Target, a GreA/GreB family elongation factor from Myxococcota: MRDVKRALLDALRDQLRRDRDAAVATAKDAAAGATHEENRAEGDKDMRATESSYIARGQAARVAELEEAIKRIDAIEIRDFDGDSPIGASALVDLEHAGKRTTYLVVTAGGGARVEAAGVTAQTLSTQSPLGRALVGLTEGDEAELAAPQGKRTYEIVRVY

Starting binder, an 80-residue minibinder: SPSFYFVIVRTKSGERKVSFIYLEGDSDEAGREAMLRFARAVASGDEAEIRRIMREWGLDPETMEAFKKYILEELRRLSQ

The site on the target includes a helix bearing P130, R133 and A134, a loop from V136 to E140, and a strand from G141 to A148 with acidic D142, E143 and E145. Beyond it lie P149, Q150 and K152. All structures and outcomes here are computed by a predictive model, not measured. Each mutant is compared with the baseline, the best design so far.

## Mutant 1

V9 sits in the first strand of the starting binder, which the model cannot place reliably on the target. What would you expect from V to Q at position 9?

Prediction: Expect stronger binding, probably. The binder now docks, with Q9 hydrogen bonding to the backbone of target A134 and resting against L138. Glutamine's amide, which valine lacks, plausibly anchors the strand. This becomes the baseline.

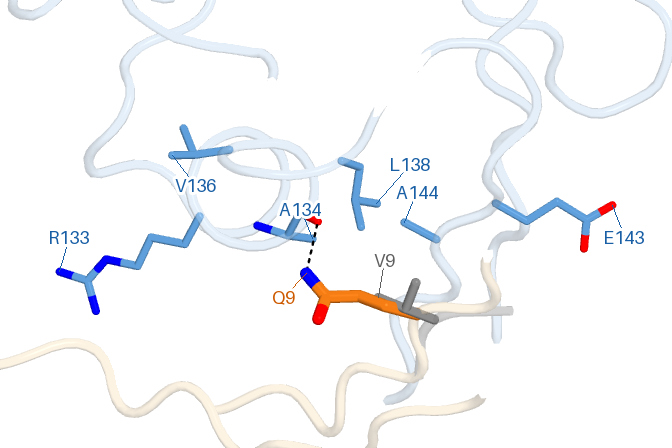
V to Q at position 9 near target A134 and L138, with the old side chain gray, the new one orange and target residues blue. Each close-up shows one of several predicted models, with close polar atoms joined by dashes; a bond that most other predictions lack is treated as absent in the text.

## Mutant 2

Binder I8, in the same strand, pairs its backbone with target E145 and leans against that residue. How does I to L at position 8 compare with the baseline?

Prediction: It binds about as well. L8 loses the packing but keeps the backbone hydrogen bond, suggesting that the packing matters little here. The baseline keeps I8.

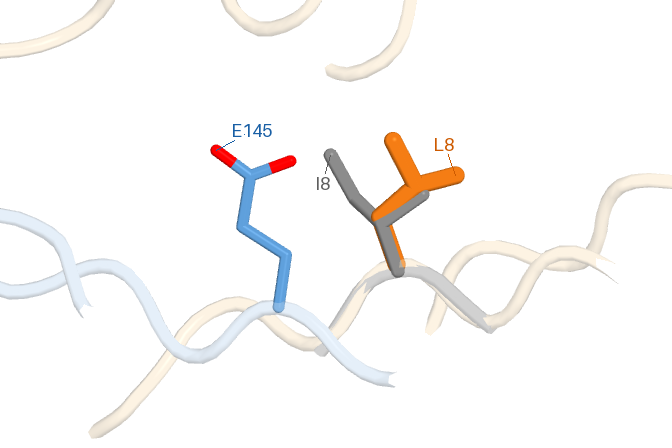
I to L at position 8, beside target E145.

## Mutant 3

Binder Q9 bonds to the backbone of target A134 and touches L138. What is the verdict on Q to A at position 9?

Prediction: Unfavourable, with weaker binding. The model no longer finds a dependable placement. Alanine is short and has no side-chain hydrogen bond to offer, which supports the idea of an amide anchor. Q9 stays.

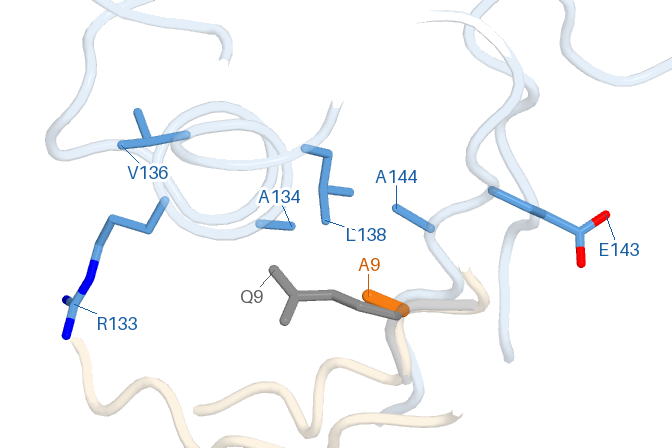
Q to A at position 9, near target A134 and L138.

## Mutant 4

Binder E24, in a loop, and D28, in the first helix, make no lasting contact with the target. Together, do E to S at position 24 and D to Q at position 28 increase binding, decrease it or leave it unchanged?

Prediction: Increased. Neither new residue settles against the target, but binder F6, F20 and Y22 now meet target A147, R133 and P130 respectively, while T11 and I21 lose their packing. Shedding negative charge may suit an acidic site, though neither mutation can be credited alone. Both enter the baseline.

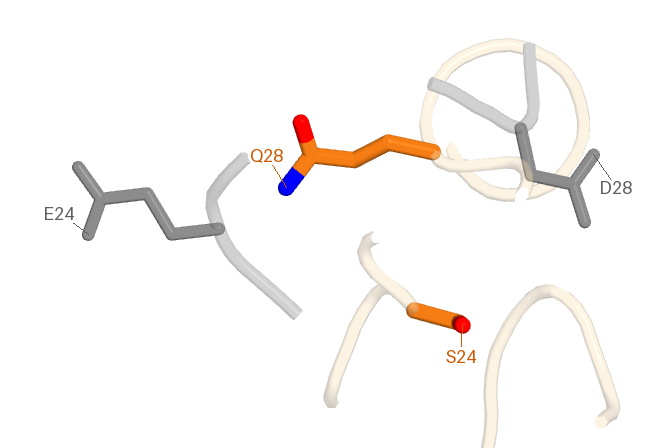
E to S at position 24 and D to Q at position 28, with the old binder laid onto the new pose and no target residue near enough to draw.

## Mutant 5

Binder G58 lies in a loop, with no persistent target contact. Would G to N at position 58 give a better binder?

Prediction: No, a worse binder. N58 finds no partner either. Binder F67 replaces F6 against target A147, and K12 slips off G141. The loop may need glycine's flexibility, so the effect could be indirect. G58 stays.

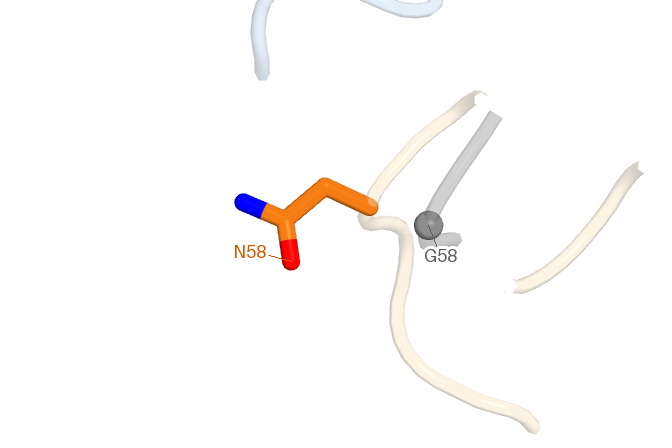
G to N at position 58, with no target residue near enough to draw.

## Mutant 6

Binder T11, in the first strand, only grazes target D142, and G58 has no regular partner. What would you expect from T to R at position 11 with G to N at position 58?

Prediction: Expect weaker binding, likely. R11 forms a salt bridge with target D142, bonds to the G137 backbone and touches L138, while N58 brushes P149. However, binder K12 loses its hydrogen bond to T139. The mutation at 58 is already unfavourable alone, so arginine's share is unclear. Neither is kept.

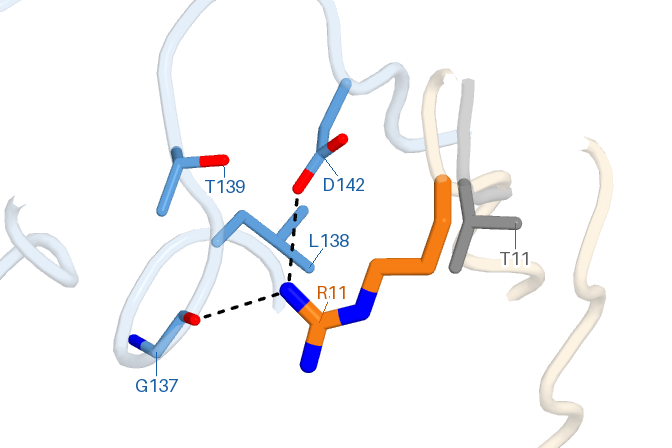
T to R at position 11, with target G137, L138, T139 and D142.

## Mutant 7

Binder E62, in the third helix, does not engage the target consistently. How does E to R at position 62 compare with the baseline?

Prediction: It binds more weakly. R62 gains no partner, binder I21 replaces F20 against target R133, and Y22 leaves P130. These shifts offer no clear cause, but extra positive charge is evidently no general recipe. E62 stays.

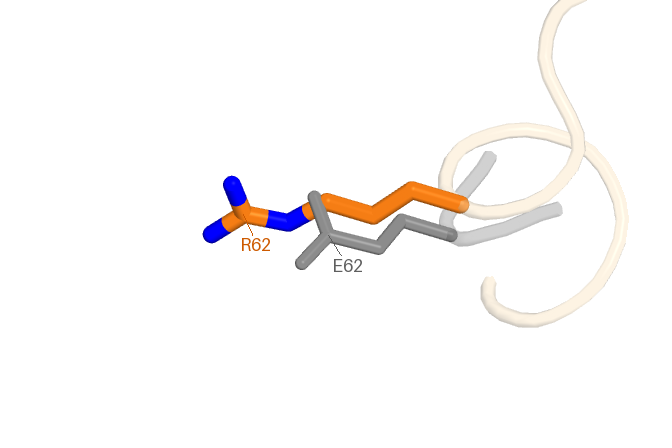
E to R at position 62, with no target residue near enough to draw.

## Mutant 8

Binder I8 pairs with target E145, and Q9 contacts A134 and L138. What is the verdict on I to L at position 8 with Q to M at position 9?

Prediction: Strongly unfavourable, with much weaker binding and no reliable docking. Since L8 is tolerated on an earlier baseline, M9 is the likelier cause. Methionine has roughly glutamine's reach but, like valine and alanine, lacks its amide. Neither is kept.

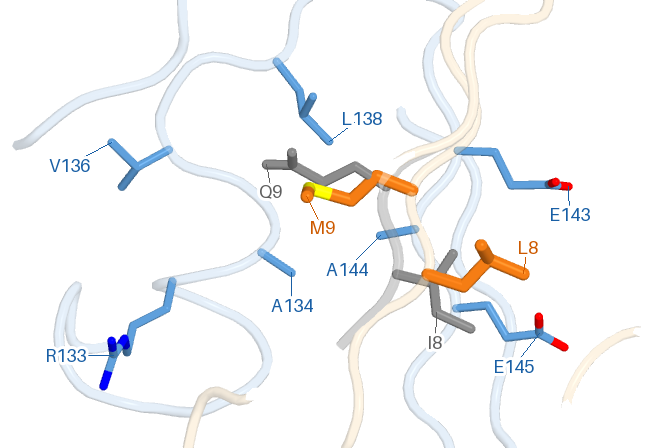
I to L at position 8 and Q to M at position 9, near target A134, L138 and E145.

## Mutant 9

In the binder's first strand, V7 nestles against target A134 and L146. R10 pairs its backbone with E143 and forms salt bridges with E143 and E145. How would you classify the effect on binding of V to T at position 7 with R to K at position 10?

Prediction: Decreased. T7 keeps the same neighbours but brings a hydroxyl to a nonpolar spot. K10 retains the backbone pairing and the bridge to E145, but loses the bridge to E143. Either change could be responsible, and new bonds from binder Q9 to V136 and K12 to D142 do not compensate. Neither is kept.

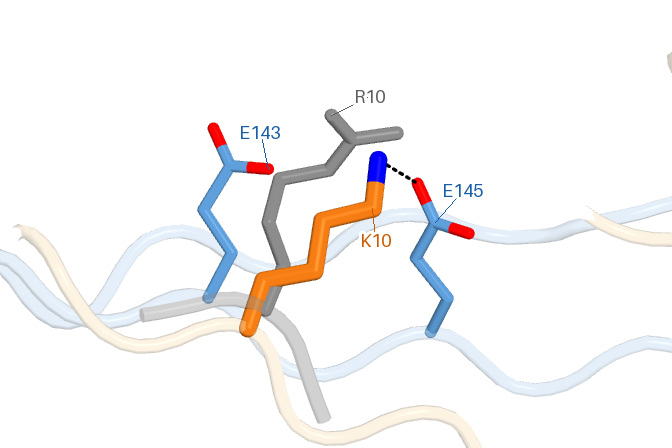
R to K at position 10, with target E143 and E145.

## Mutant 10

Binder I8 pairs with and lies against target E145. R16, in the second strand, forms a salt bridge with E145 but sits near the like-charged K152. Would I to Y at position 8 with R to Y at position 16 give a better binder?

Prediction: No, a far worse binder. Y8 preserves the old contacts, but Y16 loses its hold on the target and binder R10 also stops bridging to E145. Leaving that acid without its positive partners is a plausible cause, though the mutations are not separated. Neither is kept.

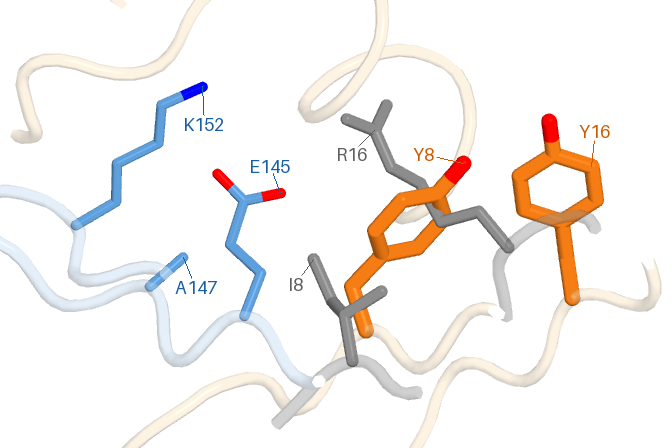
I to Y at position 8 and R to Y at position 16, with target E145, A147 and K152.

## Mutant 11

Binder L59, in a loop, rests on target A148 and G151, while K69 in the third helix has no stable contact. What would you expect from L to I at position 59 with K to P at position 69?

Prediction: Expect weaker binding, likely. Neither new residue holds on to the target. Isoleucine's different branching may fit poorly, and proline tends to disrupt helices, so either could be at fault. Neither is kept.

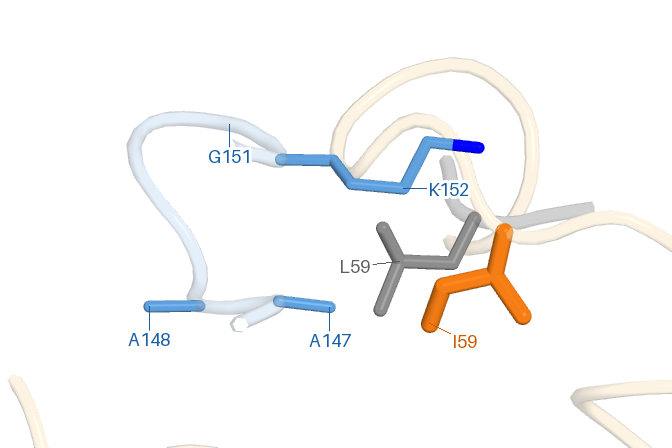
L to I at position 59, near target A148 and G151.

## Mutant 12

Binder R10 pairs with the backbone of target E143 and forms salt bridges with E143 and E145. How does R to N at position 10 compare with the baseline?

Prediction: It binds more weakly. N10 keeps the backbone pairing and hydrogen bonds to the same acids, but it is uncharged. Together with the lysine mutant, this suggests a preference for arginine's broad, charged tip, which can span E143 and E145. R10 stays.

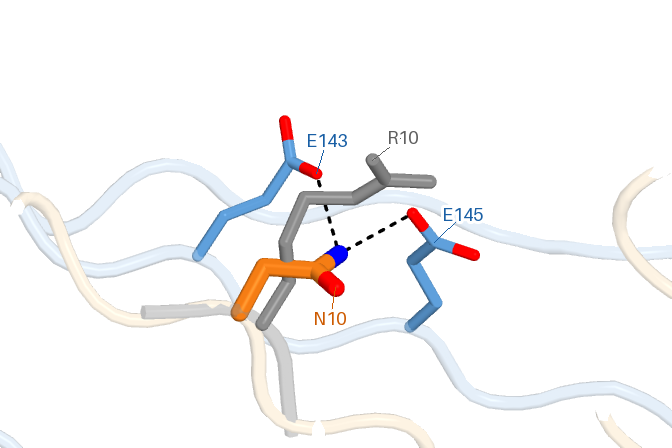
R to N at position 10, with target E143 and E145.

## Mutant 13

Binder K12, in the loop after the first strand, hydrogen bonds to target T139 and the E140 backbone. It also touches G141 and bonds through its own backbone to D142. What is the verdict on K to Y at position 12?

Prediction: Strongly unfavourable, with much weaker binding. Y12 keeps the G141 and D142 contacts but loses the bonds to T139 and E140. A rigid ring probably cannot replace lysine's flexible, charged end among these oxygen atoms. K12 stays.

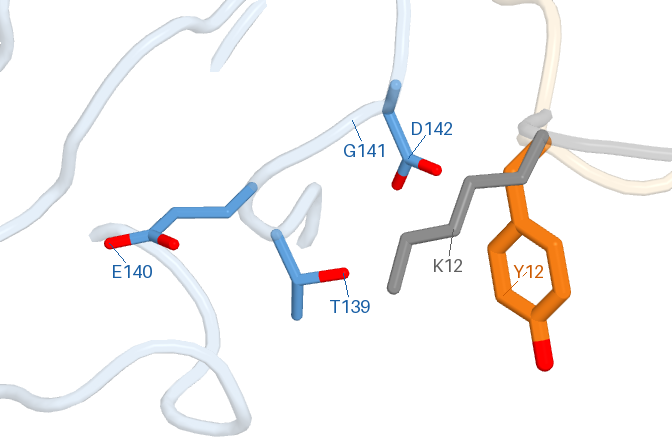
K to Y at position 12, with target T139, E140, G141 and D142.

## Mutant 14

Binder W57, in the second helix, lies against target P149. Does W to Y at position 57 increase binding, decrease it or leave it unchanged?

Prediction: Increased. Y57 touches A148 as well as P149. The backbone of binder G58 now bonds to target K152 and K12 gains a salt bridge with D142, although F4, F6 and F20 lose packing. The smaller ring may let the binder seat better. This becomes the baseline.

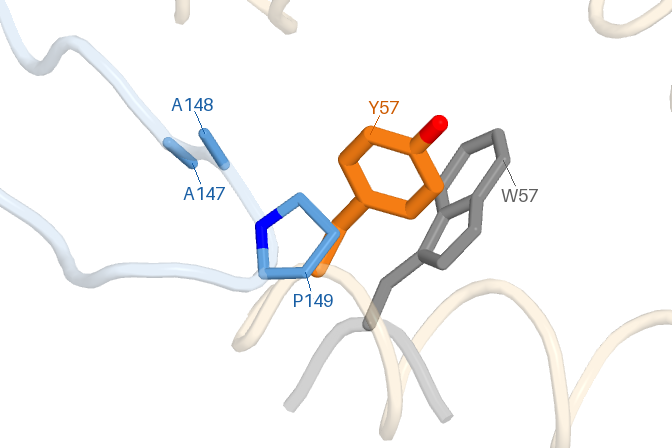
W to Y at position 57 near target A147, A148 and P149, with the old binder laid onto the new pose.

## Mutant 15

Binder T11 makes only glancing contact with target D142. Would T to R at position 11, on its own, give a better binder?

Prediction: No, a worse binder. R11 again reaches target G137, L138 and D142, but the salt bridges from binder K12 to D142 and D60 to K152 disappear. K12 loses a bond in both R11 mutants, so arginine may be interfering with its neighbour. T11 stays.

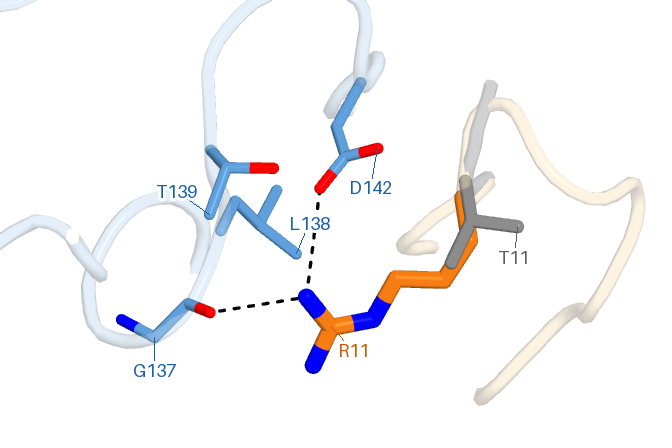
T to R at position 11, with target G137, L138, T139 and D142.

## Mutant 16

Binder T63, in the third helix, has no sustained contact with the target. What would you expect from T to H at position 63?

Prediction: Expect weaker binding, likely. H63 finds no partner, yet binder Y5 leaves target L146, and the salt bridges from R10 to E145 and K12 to D142 are lost. How the change reaches those contacts is unclear. T63 stays.

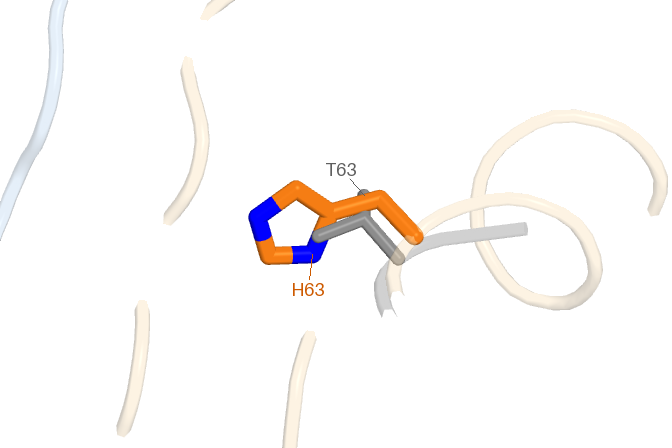
T to H at position 63, with no target residue near enough to draw.

## What the target wants

The best design is mutant 14, which carries Q9, S24, Q28 and Y57. Its modelled interface is confident, and it is predicted to bind far better than the start.

Final binder: SPSFYFVIQRTKSGERKVSFIYLSGDSQEAGREAMLRFARAVASGDEAEIRRIMREYGLDPETMEAFKKYILEELRRLSQ

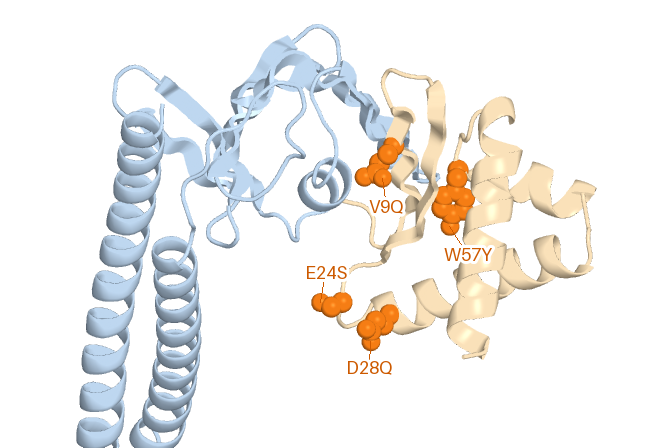
The final complex, with the target pale blue, the binder pale orange and the side chains that differ from the start as orange spheres.

The predictions favour a binder strand that pairs with the target's strand, joining the backbones of F6, I8 and R10 to target A147, E145 and E143. Along it, they favour glutamine at 9 for the A134 backbone, arginine at 10 for E143 and E145, and lysine at 12 for T139, E140 and D142. Position 8 accepts isoleucine or leucine.

Nonpolar contacts flank this core in the model, with binder Y5 on target P130 and L146, V7 on A134, and I21 against R133. Tyrosine is preferred to tryptophan at 57, over target A148 and P149, while binder G58 and D60 engage K152. Neutral residues at 24 and 28 are favoured as a pair.

The predictions argue against nonpolar side chains at 9, asparagine at 10 or 58, arginine at 11 and tyrosine at 12. They also caution against mutating positions such as 62 and 63 merely because they lack target contacts, and against gaining a new salt bridge at the expense of established bonds.